A binder at this site has to cover exposed aromatic and aliphatic side chains while accommodating the acids and bases scattered among them, across a surface built from helices, strands and loops. The target is a domain of unknown function (DUF) from Eubacteriales, annotated from an E. rectale gene description, and the binder is a 123-residue nanobody. Every structure and outcome here comes from prediction, and none has been measured.

Target sequence: MGTENLKRHIYDTVKEWQMKIGSLDESIGLYYPAESLKSLLGLEQSATRRQLDGALEKFCREVYPQLGETAFSCQGERYCIEIPEKGCAYIAEEIPEPEFLKNFLSAISDGEHSLERVRRCFSDFADKYGESYREEDREAEGMGCVFCFENDDFEPYVYCVESDEFGLTYHRFTREDYEELSR

Starting nanobody: EVQLVESGGGVVQPGGSLRLSCAASGFTFRGYLMYWYRQAAGIERELIASIDFLGITNYVDSVKGRFTISRDNSENTMYLQMNSLRAEDTGLYYCTAKDVSSLPPGEPFKTYWGQGTLVTVSS

Backbone model:
């Protein structure tokens, strides 16, 4: 299905925001580069704007039963997909909080601002489930310290954690997106 | 298009106050880490304050107790209240947004910058 990857990304993104903010049942705009939407919708990068817009219109119709009236807008190469309040409420009620992300957000936000807490979060979670993780220092490339579990089915995201004098920040990406960005 | 527009700079005497604003658009403001930097002539930009998506703030020692960062998510605007200004606070003040969205960011690891607003503290 040409829409399942984008649907999953939207669900994961909105759920992550709900967990970070603590209560989000308002509408939310999600911003995507056109290239990412083409990939998530199964389109060639050579696809025209009209082809991308058509695929997005189809996507909005297909997700209507769960997300309600989604909409998109575009300025140049950057799109905004609006998830209405009813769609955010659906995600809050029906999509479970990922266990690892909950532990990770706790680790990244505590008052110690320590990569060691992040490492323990990965190692403890890996040990609990008999999994393995890896860590790579990518600070020279501006990506911070990069963490992921070896098993995609267990946890599909790569976590790029940066540290400054005020604490830790992070980005997470699917493996495909990370590999494209990290070349 | 991501846009950050600072305002509120001006000339003030030592001990005075100014309030800077940073109006933002083109990204999901409420979920971004927002920062204030300043740059005096001939010196590298200096990070001075941050505010996260929960409203938790941090400051460098040189401004702690004098500056207060805040955000209004309904107006997509960040503020810097600057009190007890000193001559060494003179410089261009930039707001920034670091892209911390999880998926898929347009340009992850990129810091978006405004054009800056000038603060001059002189007698």
């Amino acid at each position: 299905m040409g829409t399942e990857n984008l649907k999953r990304h939207i669900y994961d993104t909105v759920k992550e925001w709900q967990m970070k903010i603590g209560s989000l049942d308002e509408s939310i705009g999600l911003y995507y580069p056109a290239e990412s939407l083409k990939s998530l919708l199964g389109l060639e990068q050579s696809a025209t704007r009209r082809q991308l817009d058509g695929a997005l219109e189809k996507f909005c119709r297909e997700v209507y039963p769960q997300l309600g009236e989604t909409a998109f807008s575009c300025q140049g190469e950057r799109y905004c997909i609006e998830i209405p309040e009813k769609g955010c409420a659906y995600i809050a009620e029906e999509i479970p909080e990922p266990e690892f992300l909950k532990n990770f957000l706790s680790a990244i936000s505590d008052g110690e601002h320590s990569l060691e807490r992040v490492r323990r979060c990965f190692s403890d979670f890996a040990d609990k489930y008999g999994e393995s993780y890896r860590e790579e220092d990518r600070e020279a490339e501006g990506m911070g310290c990069v963490f992921c579990f070896e098993n995609d089915d267990f946890e599909p995201y790569v976590y790029c954690v940066e540290s400054d004098e005020f604490g830790l920040t992070y980005h997470r990406f699917t493996r495909e997106d990370y590999e494209e960005l990290s070349r | 298009e991501v846009q950050l527009v600072e305002s509120g700079g001006g000339v003030v005497q030592p001990g005075g106050s100014l309030r800077l604003s940073c109006a933002a658009s083109g990204f999901t403001f409420r979920g971004y880490l927002m920062y204030w930097y300043r740059q005096a002539a001939g010196i590298e930009r200096e990070l001075i304050a941050s505010i996260d998506f929960l409203g938790i703030t941090n400051y460098v020692d040189s401004v702690k107790g004098r500056f207060t960062i805040s955000r209004d998510n309904s107006e997509n605007t960040m503020y810097l209240q600057m009190n007890s200004l000193r001559a060494e606070d003179t410089g261009l003040y930039y707001c920034t947004a670091k892209d911390v969205s999880s998926l898929p960011p347009g340009e992850p690891f990129k810091t978006y910058w405004g054009q800056g607003t000038l603060v001059t503290v002189s007698s």

Numbering is sequential along each chain, with no antibody scheme applied. In the starting model, CDR1 lies against target Trp17 and Ile28, CDR2 meets target Lys20, Ile21 and Phe166, and CDR3 runs past target His171 and Phe173. Each trial is made from the current lead and compared with it, beginning with this design.

Trial 1 makes p.Asp99Ala + p.Lys110Tyr, and the predicted effect is positive. In CDR3, Lys110 has no stable partner, whereas Tyr110 rests against target His171. Ala99 keeps the backbone hydrogen bond to that histidine, which needs no carboxylate. The new ring contact is a plausible source of the gain, though neither substitution is tested alone. Both are carried forward.

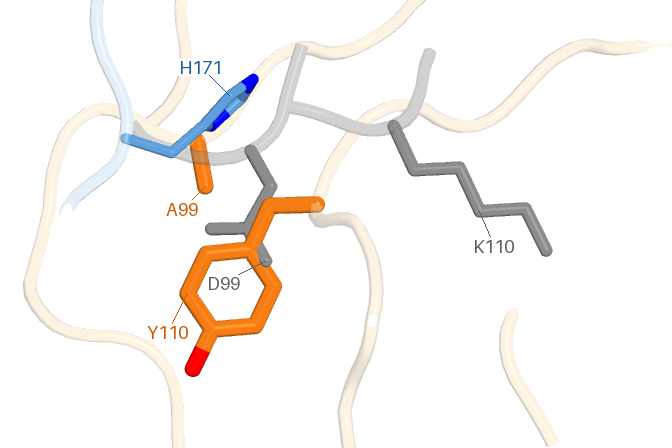
The substitutions p.Asp99Ala + p.Lys110Tyr beside target His171, with old side chains gray, new ones orange and target residues blue. Each close-up shows one of several predicted models, with close polar atoms joined by dashes; the text goes by what most predictions agree on, which may be fewer bonds.

For trial 2, p.Ser101Lys + p.Glu107Phe, the predicted effect is strongly negative. In the current lead's CDR3, Ser101 grazes target Lys20 and Arg172, and Glu107 forms a salt bridge with target Arg78. The variant cannot be placed reliably. Crowding a long cation among basic residues could be responsible, as could removing the salt bridge.

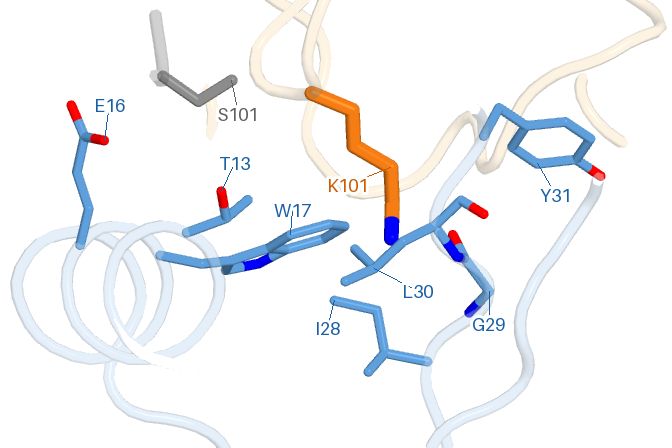
The p.Ser101Lys substitution, overlaid on the earlier pose, near target Thr13, Glu16 and Trp17.

Trial 3 tests p.Leu54Phe, with a strongly negative predicted effect. Leu54 in CDR2 leans on target Ile21, and with phenylalanine there the complex has no dependable model. Both side chains are hydrophobic, so the difficulty may be the ring's size and shape.

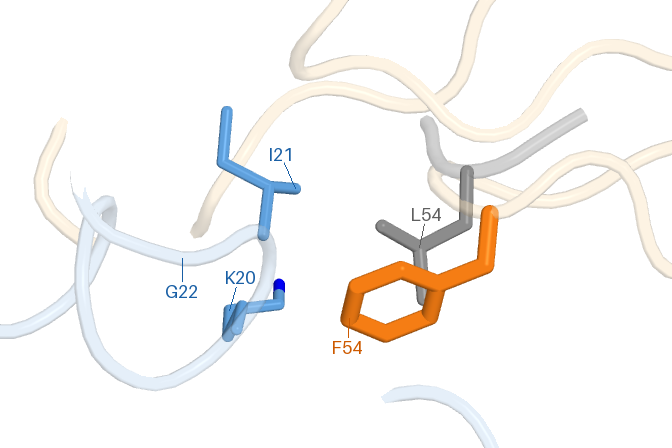
The p.Leu54Phe substitution beside target Lys20, Ile21 and Gly22.

Trial 4 combines p.Arg30Gly + p.Tyr59Arg + p.Ser102Leu, and the predicted effect is strongly positive. Ser102 in CDR3 hydrogen-bonds to target Glu16 and Arg172. Leucine trades those side-chain bonds for packing against target His9, Tyr157 and Arg172, while keeping the backbone bond to Glu16. Neighbouring binder Ser101 also gains a backbone pairing with target Arg172.

In CDR1, Gly30 gives up a salt bridge to target Glu26, and in CDR2, position 59 only brushes target Phe166 before and after. The contacts therefore suggest that the gain comes from filling the space around position 102. All three substitutions enter the current lead.

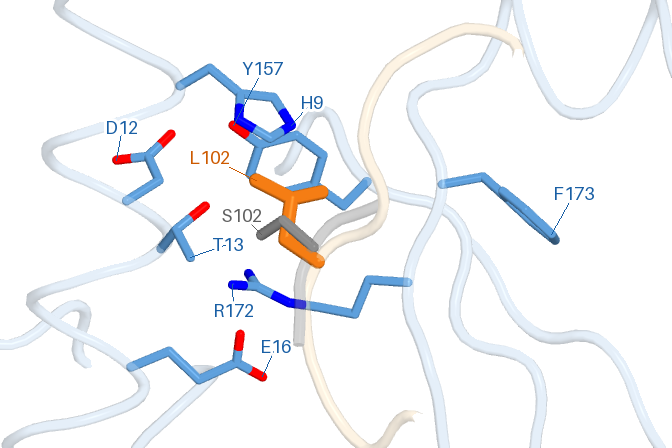
The p.Ser102Leu substitution among target His9, Glu16, Tyr157 and Arg172.

With p.Ser101Val + p.Leu102Ile + p.Tyr112Gln in trial 5, the predicted effect is strongly negative. Val101 meets target Thr13 but loses the backbone pairing with target Arg172. Ile102 retains leucine's partners, and Gln112 loses only a faint contact with target Arg78. Adjacent beta-branched residues may distort CDR3, though the cost cannot be assigned to any one substitution.

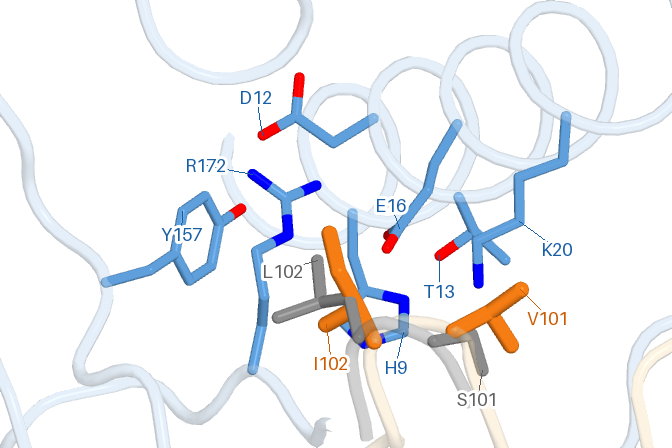
The substitutions p.Ser101Val + p.Leu102Ile with target Thr13, Tyr157 and Arg172.

Trial 6, p.Thr28Leu, has a negative predicted effect. Either side chain at this CDR1 position sits against target Trp17 and Ile28, but only threonine can hydrogen-bond to the backbone of target Gly29. Extra hydrocarbon apparently does not make up for the missing hydroxyl.

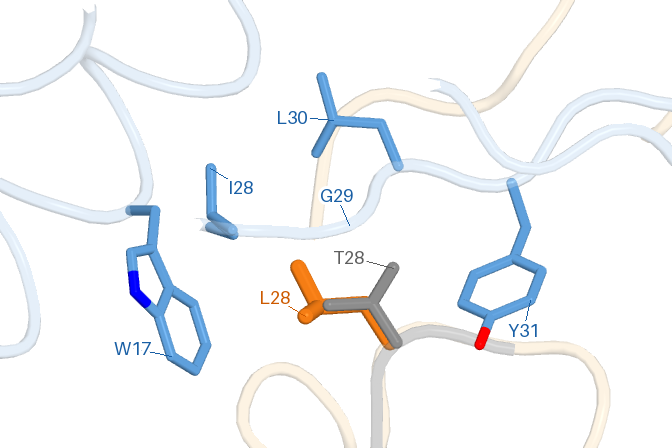
The p.Thr28Leu substitution near target Trp17, Ile28 and Gly29.

Trial 7 pairs p.Leu33Thr + p.Glu107Leu, and the predicted effect is large and negative. Thr33 in CDR1 still touches target Thr169, while Leu107 loses the salt bridge to target Arg78 and hardly reaches target Leu181. The nanobody shifts, and CDR2 comes away from target Ile21. The lost charge pair is a reasonable suspect, but it is not isolated.

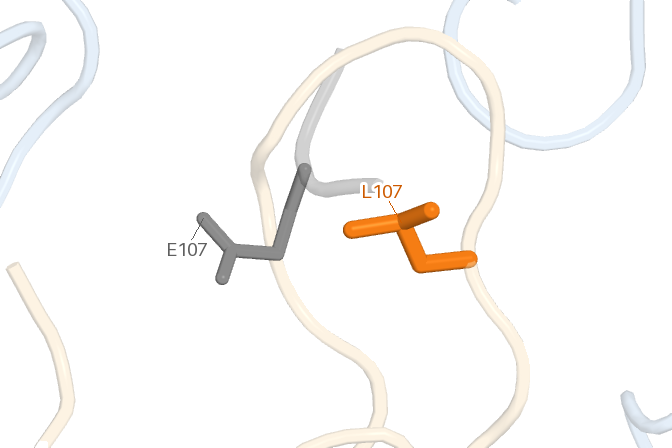
The p.Glu107Leu substitution, with the old binder overlaid on the new pose and no target residue near enough to draw.

In trial 8, p.Asn58Trp gives a negative predicted effect. Asn58 in CDR2 lies against target Phe166, whereas tryptophan contacts target Glu165 instead. Framework Val60 also loses touch with target Phe166, suggesting that the bulky indole disturbs the fit around that ring.

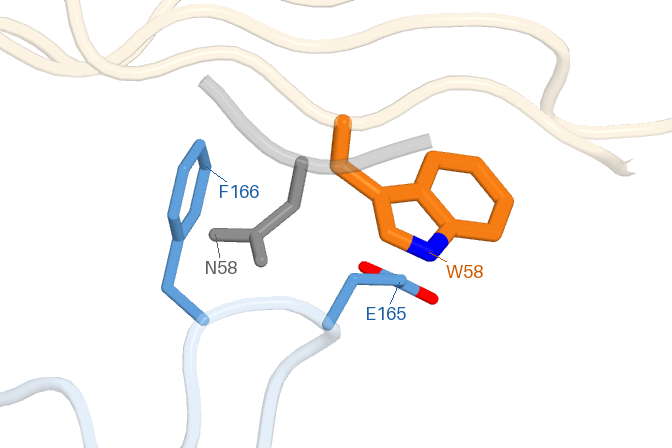
The p.Asn58Trp substitution beside target Glu165 and Phe166.

Trial 9 introduces p.Ser50Leu + p.Pro105Phe + p.Tyr110Phe. The predicted effect is strongly negative, and no reliable pose emerges. In the current lead, Ser50 touches target Phe166, Pro105 meets target Ser36 and Leu40, and Tyr110 hydrogen-bonds to target Glu162 and the Gly142 backbone. Added bulk at the first two sites or loss of the tyrosine hydroxyl could each contribute.

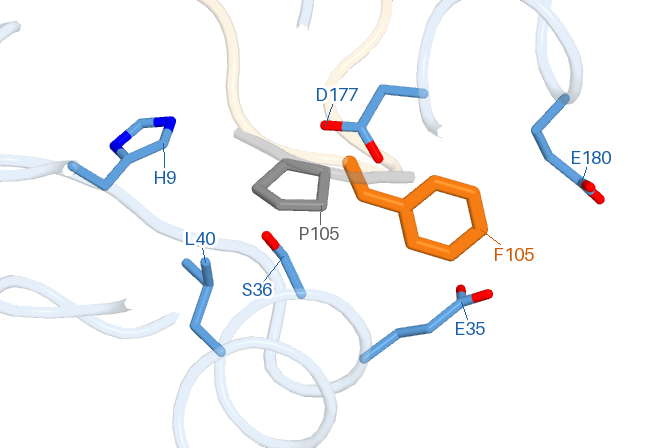
The p.Pro105Phe substitution near target Ser36, Leu40 and Asp177.

For p.Leu102Asp, trial 10, the predicted effect is strongly negative. Aspartate leaves leucine's place among target His9, Tyr157 and Arg172 and pairs with target Arg78 as the nanobody moves. A carboxylate is probably costly to bury in the original site, especially near target Asp12 and Glu16, and the new salt bridge does not compensate.

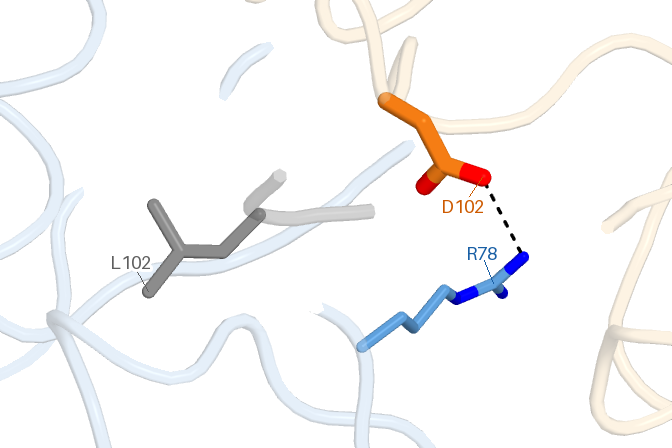
The p.Leu102Asp substitution and target Arg78, with the old binder overlaid on the new pose.

Trial 11 makes p.Gly30Arg, with a positive predicted effect. Glycine scarcely reaches target Trp17, while arginine restores the salt bridge to target Glu26 and lies along target Ile28. Its long chain and charged tip seem suited to this mixed patch, which implies that trial 4 improves despite its glycine. Arg30 joins the current lead.

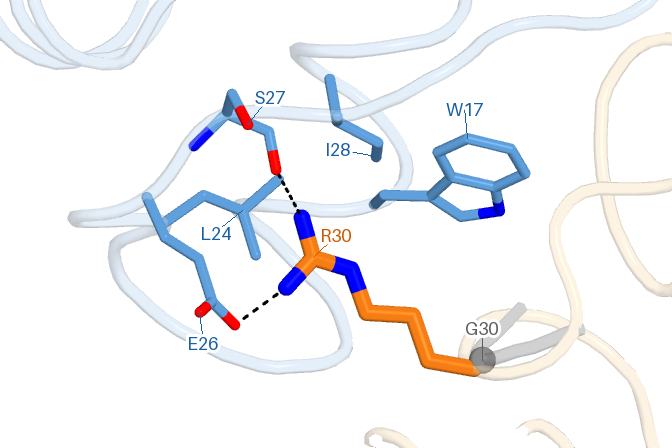
The p.Gly30Arg substitution with target Trp17, Glu26 and Ile28.

The predicted effect of trial 12, p.Tyr35Lys + p.Val100Ile, is roughly neutral. Binder position 35 exchanges a hydrogen bond to target Asp164 for a salt bridge. Ile100 keeps the backbone bonds to target Lys20 and Tyr170 and adds contact with target Thr169, but binder Lys98 loses its hydrogen bond to that threonine. Gains and losses may cancel, and the current lead stays.

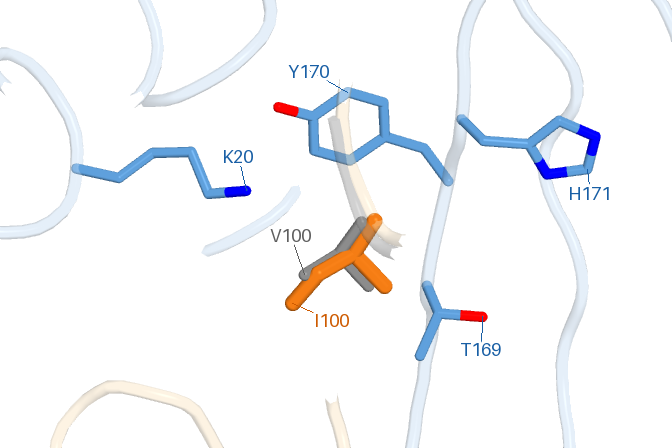
The p.Val100Ile substitution near target Lys20, Thr169 and Tyr170.

Trial 13 applies p.Val100Thr + p.Leu102Asn + p.Tyr110Glu, and the predicted effect is negative. Thr100 adds a hydrogen bond to target Lys20, and Asn102 stays in leucine's site, bonding to target Thr13 and Tyr157. Glu110, however, loses tyrosine's contacts with target Gly142, Glu162 and His171, perhaps through repulsion between the acids. The added polar bonds may also do little more than replace bonds to water.

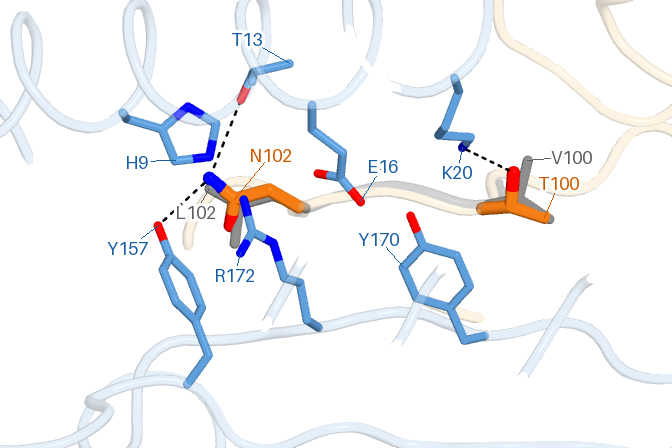
The substitutions p.Val100Thr + p.Leu102Asn with target Thr13, Lys20 and Tyr157.

In trial 14, p.Val100Thr + p.Leu102Asn + p.Pro104Phe has a strongly negative predicted effect. Pro104 rests on target Tyr32 and Pro33, whereas Phe104 turns to target Tyr31 and Arg78. Binder Thr100 and Asn102 now make only glancing contacts, and Ser101 loses its pairing with target Arg172. Since both polar residues are well seated in trial 13, the phenylalanine may be displacing the loop.

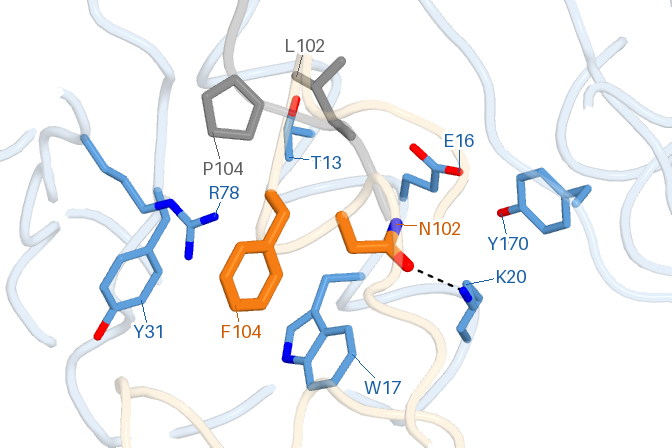
The substitutions p.Leu102Asn + p.Pro104Phe near target Glu16, Tyr31 and Arg78, with the old binder overlaid on the new pose.

Trial 15 brings together p.Arg30Met + p.Gly31Met + p.Leu103Asp, for a large negative predicted effect. Both CDR1 methionines lie against target Trp17 and Ile28, but the salt bridge to target Glu26 disappears and binder Thr28 leaves the tryptophan. In CDR3, Asp103 replaces leucine's packing against target His171 with a hydrogen bond. Either loop could account for the decline.

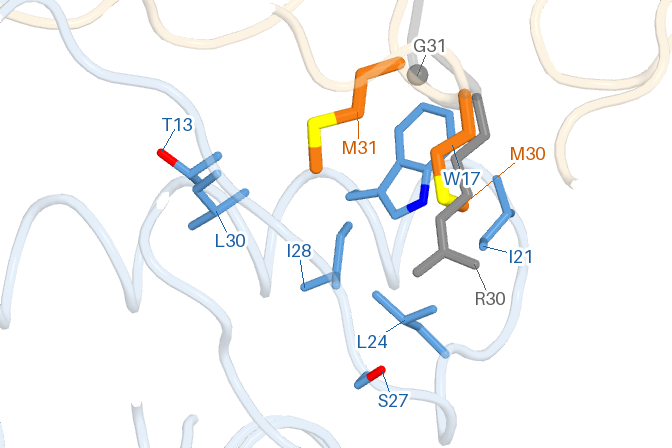
The substitutions p.Arg30Met + p.Gly31Met beside target Trp17, Ile28 and Leu30.

With p.Arg30Tyr in trial 16, the predicted effect is negative. Tyrosine keeps contact with target Ile28 and adds Ile21 and Leu24, but cannot form arginine's salt bridge to target Glu26. Together with the glycine and methionine variants, this suggests that the charge pair is worth more here than extra hydrophobic contact.

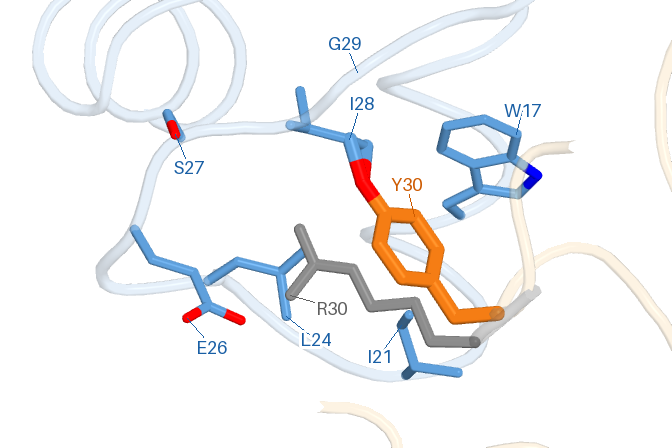
The p.Arg30Tyr substitution among target Ile21, Leu24, Glu26 and Ile28.

Trial 17 tests p.Ser101Arg + p.Glu107Pro, and the predicted effect is strongly negative. In the current lead, Ser101 fits against target Trp17 while pairing with the Arg172 backbone, and Glu107 engages target Pro33 and Arg78. The variant yields no trustworthy pose. Arginine may be too large for its site, while proline removes a charge and restricts the backbone.

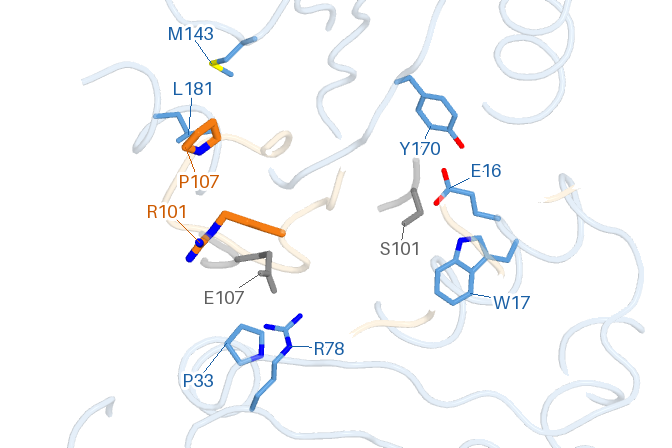
The substitutions p.Ser101Arg + p.Glu107Pro, overlaid on the earlier pose, with target Trp17, Pro33 and Arg78.

Trial 18 makes p.Pro104Phe alone, with a strongly negative predicted effect. Contact moves from target Tyr32 and Pro33 to Tyr31. Binder Ser101 loses its backbone pairing with target Arg172, and binder Pro105 leaves target Leu40. This substitution is thus enough for a decline like that of trial 14, probably because the compact, rigid proline holds CDR3 in shape.

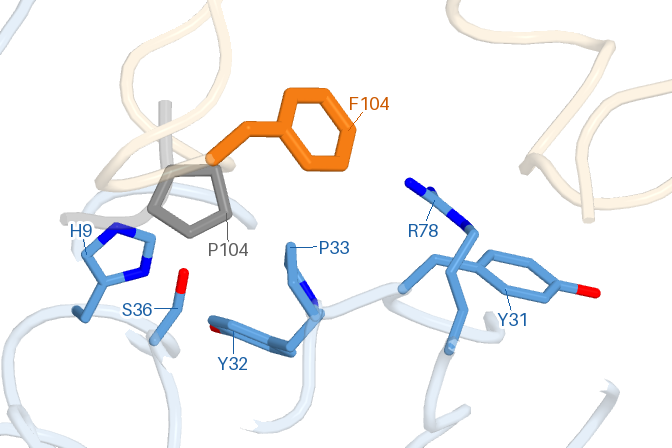
The p.Pro104Phe substitution near target Tyr31, Tyr32 and Pro33.

The best design overall is the one from trial 11, which differs from the start by p.Tyr59Arg + p.Asp99Ala + p.Ser102Leu + p.Lys110Tyr. Its predicted binding is far better than that of the start, and its interface is modelled with confidence.

Final nanobody: EVQLVESGGGVVQPGGSLRLSCAASGFTFRGYLMYWYRQAAGIERELIASIDFLGITNRVDSVKGRFTISRDNSENTMYLQMNSLRAEDTGLYYCTAKAVSLLPPGEPFYTYWGQGTLVTVSS

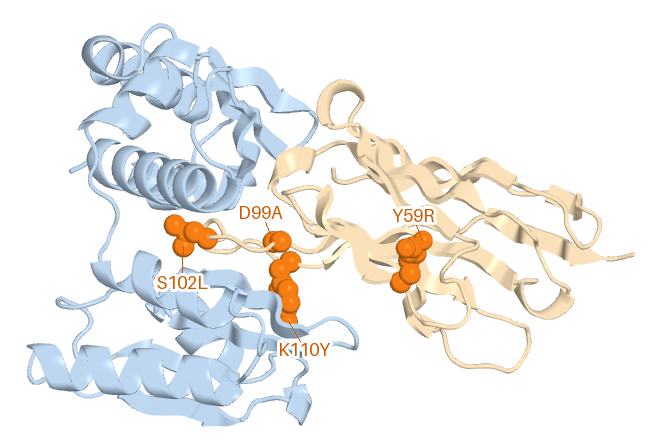
The whole final complex, with the target pale blue, the binder pale orange and side chains that differ from the start as orange spheres.

The predictions favor a binder whose CDR3 carries much of the interface, hydrogen-bonding through its backbone to the target strand at Tyr170 and Arg172. Along that loop they favor a small serine at 101, leucine at 102 against target His9 and Tyr157, and proline at 104. They also favor an acid at 107 facing target Arg78 and tyrosine at 110 against target His171. The preferences at 101, 107 and 110 are less certain, since they rest on combined substitutions.

Outside CDR3, the favored binder keeps a hydroxyl at 28 for the target Gly29 backbone, arginine at 30 for target Glu26, and the moderately sized Leu54 and Asn58. The predictions argue against aromatic bulk at 54, 58 and 104, an acid at 102, and giving up a well-placed salt bridge or hydrogen bond simply to add hydrophobic surface.